Scientist: An aspartate beside a proline, in a loop of the bacterial Immunity protein 8 of polymorphic toxin system, marks the site this nanobody faces.

The target sequence is MNAELKRVHSPDIYNLKSYHPECSDSFCFLLQAMIGPAGEDGEESFDIEICTPKWIESHLEINDVLIGVHYLIVREYSYQKIIHSIEKFLLGCSGASWGEVAKKVSKLGFWEFEAHKDVGP

The starting nanobody is EVQLVESGGGLVQPGGSLRLSCAASGFIFERFIMSWVRQAPGKGLEWIGRIHGPIGRPYNPSLKSLVTISRDNSKNTLYLQMNSLRAEDTATYYCARQGTGGYVYDPDGLAYWGQGTTVTVSS

The predicted pose of the binder on its target:
């Protein structure tokens, strides 16, 4: 069983394909990647923060530590690069069951069915 | 069932500070973008800001210097710290959660709302 990216959505960005950030090198938004079993109906949400290095730097105080889980870090906005990066990661997400596949996918994005305990393997 | 309950509103003097809270239940709190929105008497809704992760905290540019949004995922609680308050900040303050597929900068994209807490800034 393999993972497949079904579609993407952002609660921050009305249209991801036409999005032009006000600052080309400083932004942060939530992308919801809808991912399910390849060749089958069904999808589940995996949340990914799309973020630039300058945004991170400007939002961390000198003594802050960010545990950078589920960030996709980019230098500029490119819809195609974001989609291709997610799809490339999914090539390594295979297993005997959807649960096994989704657990591998959850290293990329926060899984909607992840319990509050997300200390994974 | 999704429930959001705001608290901490009240009367405050100009130049004062206030911290609002929003208690959340019925969903996995840390999964969702949470927003603060306000409505002054007789006015439309004004978006204040939203939060998901610790650095994903964009604000309305006109309010950025006056407000801080934070959340405590262990207590399922969203916070709004407001400083240097003016009479124009008198409003009902709502917390809201994103809807499935919704755009959080559009009130229609915020599917779940609290009942609001009123802040009055007056001498």
């Amino acid at each position: 069983m393999n993972a497949e990216l079904k579609r993407v959505h952002s609660p921050d960005i009305y249209n991801l394909k036409s999005y032009h950030p006000e600052c080309s090198d400083s932004f942060c938004f939530l992308l919801q990647a809808m991912i399910g079993p390849a060749g089958e109906d069904g999808e589940e949400s995996f949340d990914i923060e799309i973020c630039t290095p300058k945004w991170i730097e400007s939002h961390l105080e000198i003594n802050d530590v960010l545990i950078g889980v589920h960030y996709l870090i980019v230098r500029e906005y490119s819809y195609q690069k974001i989609i291709h990066s997610i799809e490339k990661f999914l090539l390594g997400c295979s297993g005997a069951s959807w649960g096994e596949v989704a657990k591998k996918v959850s290293k990329l994005g926060f899984w909607e069915f992840e319990a509050h305990k997300d200390v994974g393997p | 069932e999704v429930q959001l309950v705001e608290s901490g509103g009240g009367l405050v003097q100009p130049g004062g500070s206030l911290r609002l809270s929003c208690a959340a239940s019925g969903f996995i709190f840390e999964r969702f973008i949470m927003s603060w929105v306000r409505q002054a008497p007789g006015k439309g809704l004004e978006w204040i800001g939203r939060i998901h992760g610790p650095i994903g905290r964009p604000y309305n540019p006109s309010l950025k210097s006056l407000v801080t949004i934070s959340r405590d995922n262990s207590k399922n609680t969203l916070y709004l710290q407001m400083n240097s308050l003016r009479a124009e900040d008198t409003a009902t303050y709502y917390c809201a959660r994103q809807g499935t597929g919704g755009y959080v900068y559009d009130p229609d994209g915020l599917a779940y709302w609290g009942q609001g807490t009123t802040v009055t800034v007056s001498s």

Numbering runs sequentially along each chain, not by an antibody scheme. How do the two meet?

Colleague: All the structures and binding effects here are computed predictions rather than measurements. That aspartate, target D12, forms a salt bridge with binder R50, while CDR3 lies along target H9 to Y14. CDR2 reaches target L30, E49 and the W55 helix, and CDR1 touches target F110.

Scientist: What does E30Y+G101T do to the binder?

Colleague: Predicted binding is reduced. Originally, E30 in CDR1 rests against target F110, and the backbone of G101 in CDR3 hydrogen-bonds to target H9. The mutant cannot be placed reliably, so the cause is unclear. The start remains the running best.

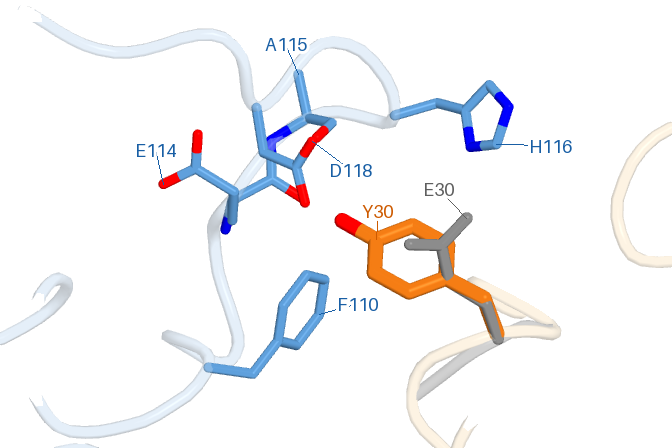
E30Y overlaid on the earlier pose near target F110 and A115, with the old side chain gray, the new orange and target residues blue. These views use one predicted model apiece and draw its polar contacts as dashes; some don't hold up in repeat predictions, and the text doesn't count them.

Scientist: And G56E+G101H?

Colleague: This is expected to be a weaker binder, and it is dropped. G56 in CDR2 only grazes target C28, and G101 is again replaced. Either glycine may provide room or backbone freedom, but no dependable pose shows which matters.

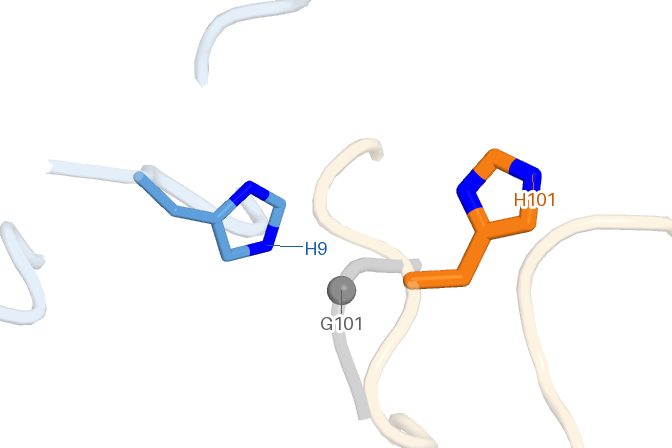
G101H overlaid on the earlier pose beside target H9.

Scientist: What about R50H+Y105R?

Colleague: The modelled interaction gets stronger, making this the running best. In CDR2, H50 trades arginine's salt bridge to target D12 for a hydrogen bond and packing. In CDR3, where tyrosine simply leans on D12, R105 supplies a salt bridge and a hydrogen bond to its backbone. Binder H52 also gains target C28 and F29. The positive charge may be better placed at 105, though neither mutation is tested alone.

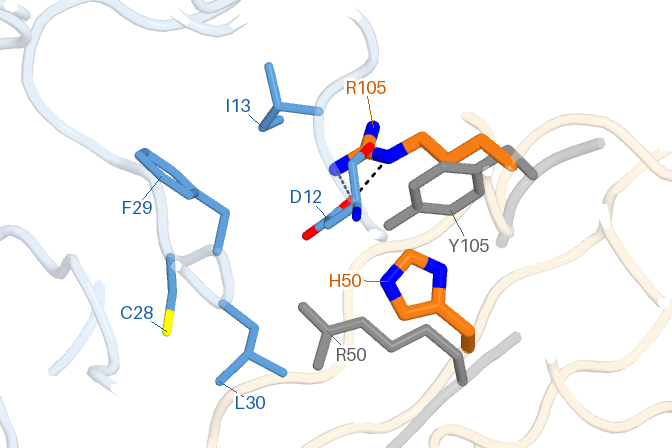
R50H+Y105R with target D12, I13 and L30.

Scientist: How does H52K+P58Y+Q98W fare on that background?

Colleague: Predicted binding is greatly reduced, so it is set aside. Binder H52 fits against the target's C28 to L30 strand and hydrogen-bonds to E49, while P58 skims target D12 and Q98 meets target P11. Longer or bulkier replacements might disrupt that fit, but their placement is uncertain.

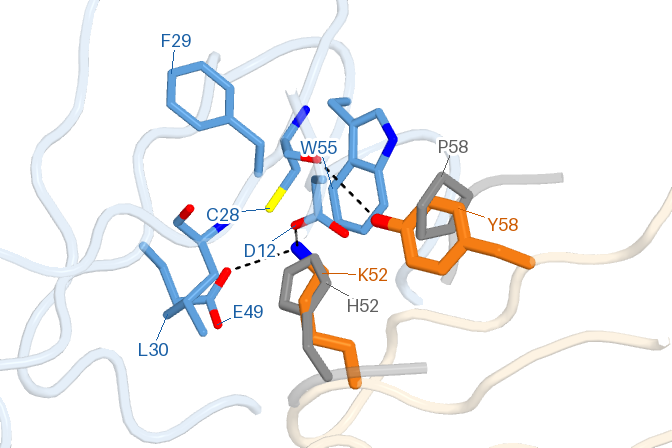
H52K+P58Y with target D12, L30 and E49.

Scientist: What happens with G102Y+Y103H?

Colleague: It is expected to reduce affinity sharply and is not kept. In CDR3, G102 sits at the edge of target P11, and Y103 covers target D12, I13 and Y14. Crowding at 102 or poorer coverage at 103 is plausible, although no trustworthy pose emerges.

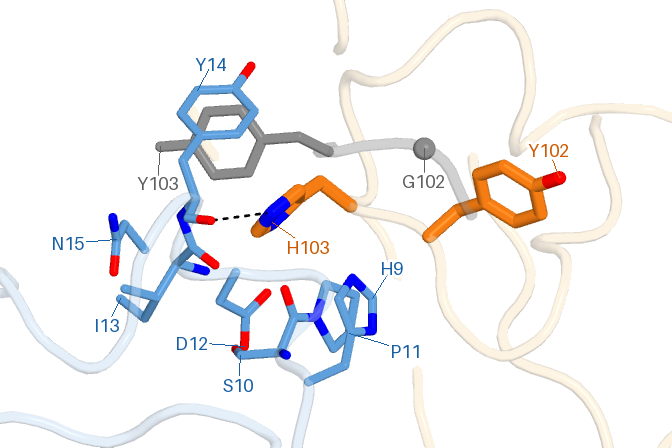
G102Y+Y103H with the target stretch from H9 to N15.

Scientist: And H52W+P58L+Y103V?

Colleague: The modelled interaction gets much weaker, and the running best stands. Tryptophan may be too large for histidine's place beside target L30 and E49, and valine too short to span target D12 to Y14. Leucine also removes a rigid proline near D12. Without a reliable pose, these remain guesses.

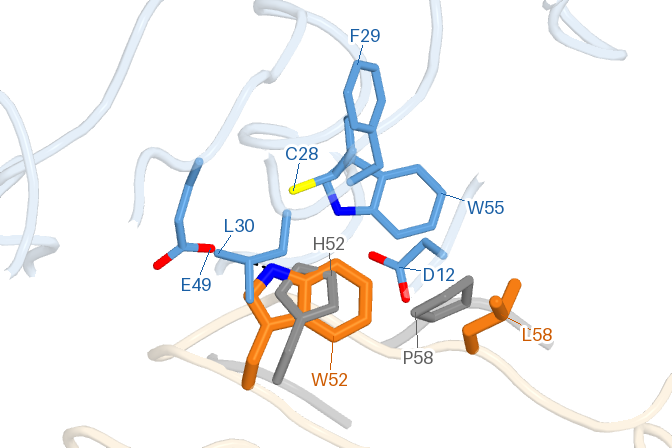
H52W+P58L with target D12, L30 and E49.

Scientist: What comes of P54F+P58N+Y103M?

Colleague: Predicted binding is improved, and all three carry forward. In CDR2, F54 extends proline's contact with target L66 to L60 and D64, while N58 turns a glancing touch on target D12 into a hydrogen bond. Flexible M103 keeps tyrosine's partners and adds target P11. Together these apparently outweigh binder I55 losing target Y71 and binder Q98 losing P11.

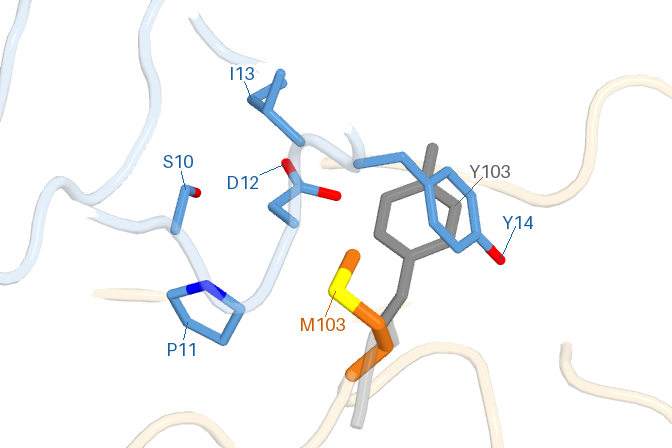
Y103M with target residues S10 to Y14.

Scientist: How about F32D+I33L, in CDR1?

Colleague: This is expected to enhance affinity and becomes the running best. Position 32 has no stable target contact before or after, and L33 touches target P11 and L30 just as isoleucine does, so local contacts don't explain it. The benefit may be indirect: binder R31 gains a hydrogen bond to the target's V69 backbone, and binder I55 and Q98 recover their lost packing.

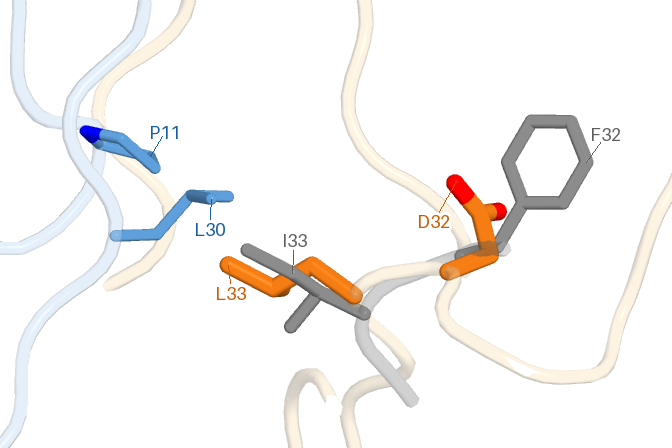
F32D+I33L with target P11 and L30.

Scientist: What does H52Y+G101Y give?

Colleague: A much weaker predicted binder, which is discarded. Y52 hydrogen-bonds to target D12 and the C28 to L30 backbone, but lacks histidine's bond to E49. Y101 reaches target M34, whereas glycine by now only brushes H9. Binder R105 loses its D12 salt bridge and R31 its V69 bond, suggesting that new hydrogen bonds can cost more valuable ones.

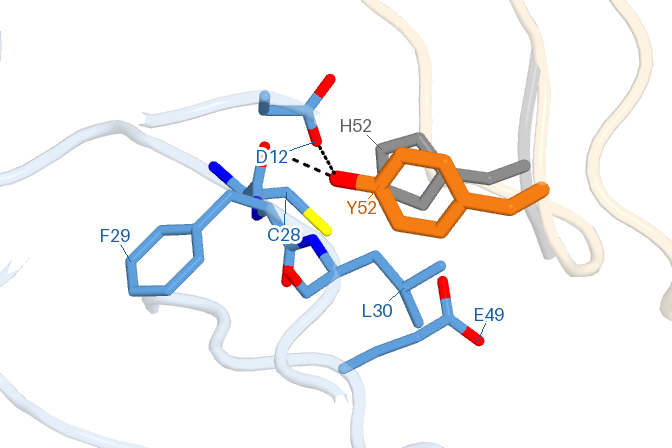
H52Y with target D12, C28, F29, L30 and E49.

Scientist: And R31L+G56R?

Colleague: Predicted binding falls steeply, so neither stays. Leucine cannot reproduce an arginine side chain's hydrogen bonding, and R31 both bonds to target V69 and lies against H70. Arginine at 56 might crowd target C28. The mutant's position is too uncertain to separate these ideas.

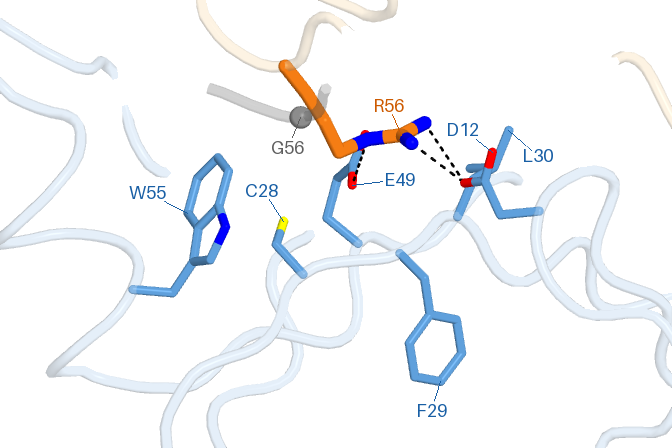
G56R with target C28, E49 and W55.

Scientist: What about G56Y+R57F, in CDR2?

Colleague: It is expected to reduce affinity greatly and is dropped. Y56 reaches target D12, C28 and F29, while F57 loses arginine's faint touch on target W55. Binder H52 gives up C28 and F29, so tyrosine may be competing for the same surface. New contacts elsewhere, including binder I28 with target E114, do not appear to compensate.

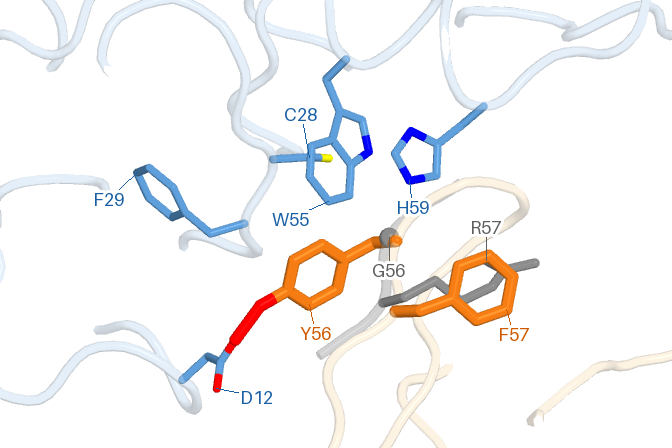
G56Y+R57F with target D12, C28, F29 and W55.

Scientist: How does M103Y+V104P compare?

Colleague: The modelled interaction gets weaker, leaving the running best in place. Y103 retains target P11 and Y14 but not D12 or I13. P104 still touches P11, yet proline has no amide hydrogen to make valine's backbone-to-backbone bond with it. Either loss could contribute.

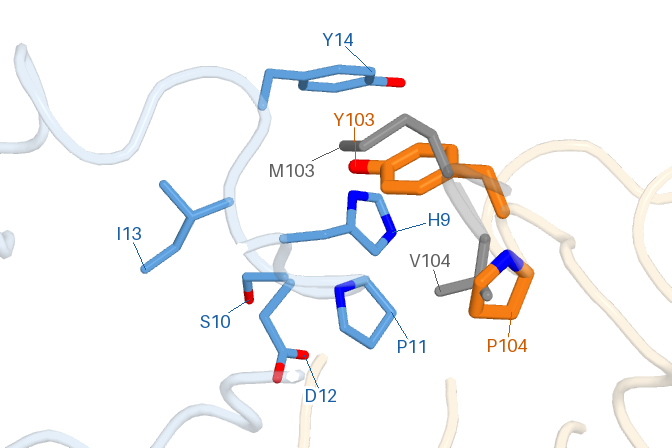
M103Y+V104P with target residues H9 to Y14.

Scientist: And N58Y+Q98L+M103Y?

Colleague: This is expected to be a far weaker binder and is not retained. Y58 exchanges the hydrogen bond to target D12 for bonds to the C28 and F29 backbone. L98 keeps target P11 but cannot make glutamine's bond to target Q32, and Y103 again leaves D12 and I13. Binder R105's salt bridge also disappears, so a looser hold on D12 is a plausible cause.

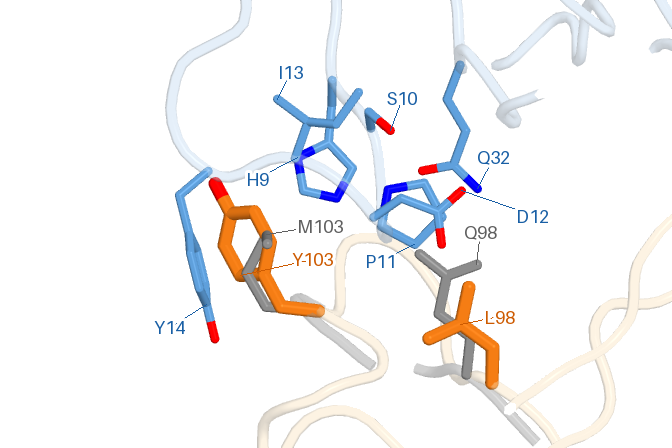
Q98L+M103Y with target P11, Y14 and Q32.

Scientist: What is the effect of R31H+F54L?

Colleague: Predicted binding is improved, giving a new running best. H31 rests on target F110 instead of V69 and H70. L54 keeps target L66 but lets go of L60 and D64, and binder I55 loses target Y71. These contacts don't readily explain the gain, but they suggest the lost ones are dispensable.

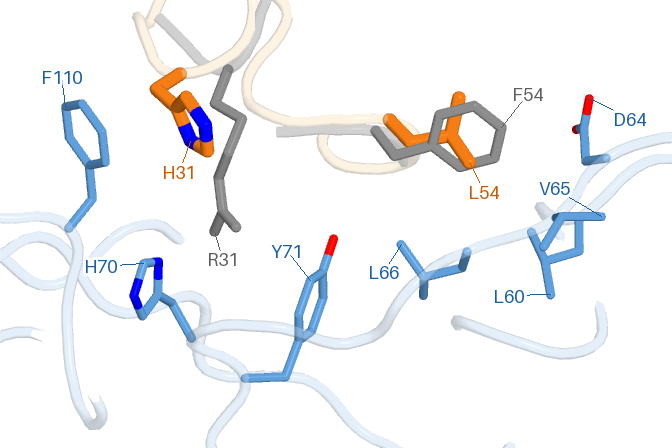
R31H+F54L with target L60, L66, H70 and F110.

Scientist: What about H50R+M103D?

Colleague: The modelled interaction gets much weaker, and both are discarded. R50 adds a salt bridge where histidine touches target D12, and bonds to the P11 backbone. But D103 loses methionine's whole contact with target P11 to Y14, and the binder shifts position. A short, negative side chain probably suits this partly hydrophobic, D12-bearing loop poorly.

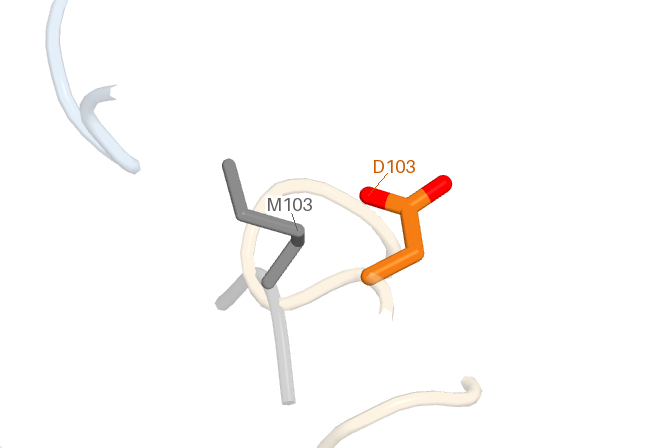
M103D with the old binder overlaid on the new pose and no target residue near enough to draw.

Scientist: What does G53S+L54E do?

Colleague: It is expected to reduce affinity and is dropped. In CDR2, S53 hydrogen-bonds to target E49 and Y71 where glycine only grazes E49, and E54 puts a charged side chain in leucine's place against hydrophobic target L66. Binder N58, Q98 and R105 each lose a hydrogen bond, which may outweigh the additions.

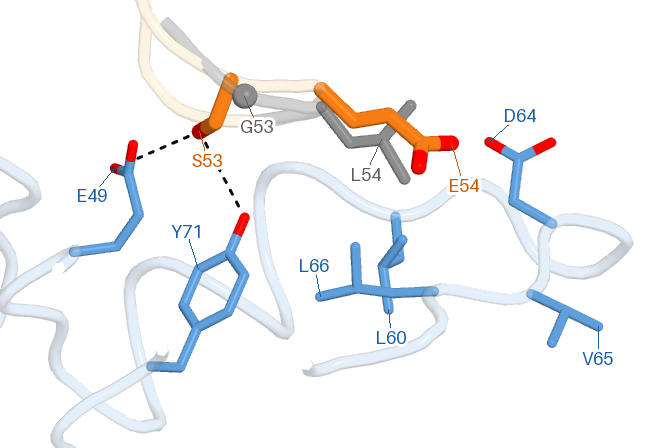
G53S+L54E with target E49, L66 and Y71.

Scientist: And H50R+N58F+R105Y?

Colleague: Predicted binding is greatly reduced, so nothing carries forward. R50 again pairs with target D12, but Y105 gives up arginine's bonds there and scarcely reaches target Y14. F58 lies against target D12, C28 and F29 without asparagine's hydrogen bond, while binder H52 loses the latter two. A salt bridge from 50 seems unable to replace this network.

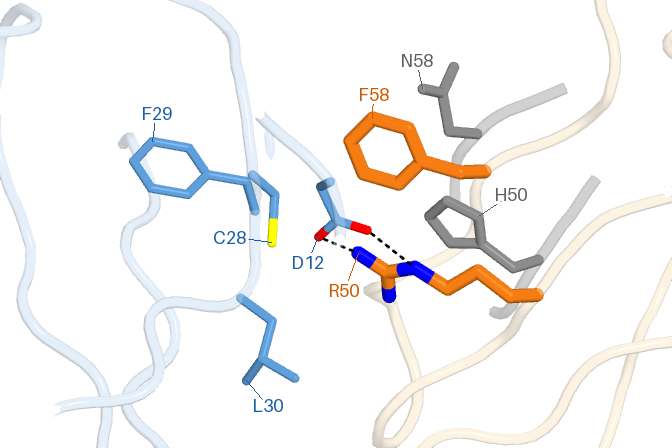
H50R+N58F with target D12, C28, F29 and L30.

Scientist: How about M103D+R105Y?

Colleague: This is expected to be a much weaker binder and is set aside. D103 again makes no lasting contact, and Y105 settles on target P11 without arginine's bonds to D12. Binder H50 and H52 gain hydrogen bonds to D12, apparently too little to compensate.

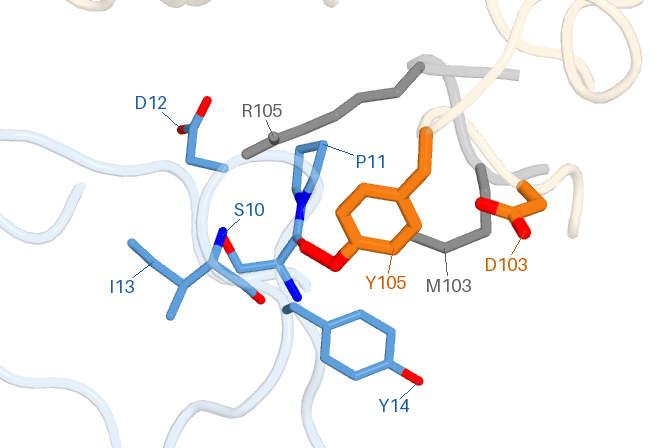
M103D+R105Y near target S10 to Y14, with the old binder overlaid on the new pose.

Scientist: Which design is best overall?

Colleague: The one carrying R31H+F32D+I33L+R50H+P54L+P58N+Y103M+Y105R, which is predicted to bind far better than the start.

Its sequence is EVQLVESGGGLVQPGGSLRLSCAASGFIFEHDLMSWVRQAPGKGLEWIGHIHGLIGRNYNPSLKSLVTISRDNSKNTLYLQMNSLRAEDTATYYCARQGTGGMVRDPDGLAYWGQGTTVTVSS

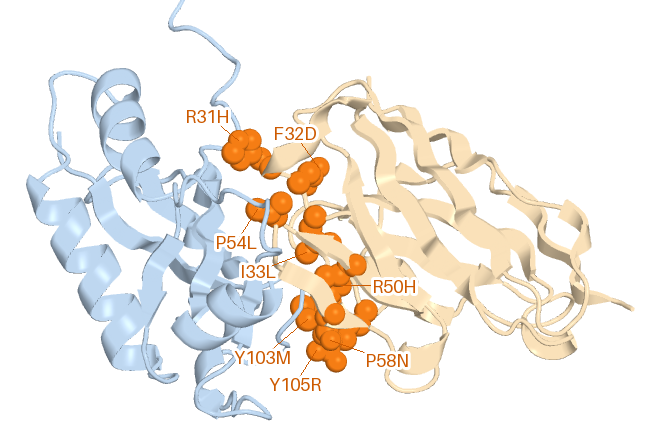
The final complex, with the target pale blue, the binder pale orange and side chains that differ from the start as orange spheres.

Scientist: So what does this target want from a binder?

Colleague: The predictions favor surrounding target D12 with a positive charge at binder 105, a small hydrogen-bonding side chain at 58 and histidine at 50. Along that target loop, they favor flexible, hydrophobic M103 and a backbone amide at 104, with L33 and Q98 against target P11. In CDR2, H52 connects the target's C28 to L30 strand with E49, while hydrophobic L54 and I55 meet target L66 and the W55 helix. Binder I28 and H31 cover target F110.

They disfavor designs that replace H52 or the glycines at 53, 56, 101 and 102, or that introduce aromatics at 58, acids at 54 or 103, or proline at 104. Because the mutations come in groups, each preference is an inference, but preserving the network around target D12 looks more useful than adding contacts at its expense.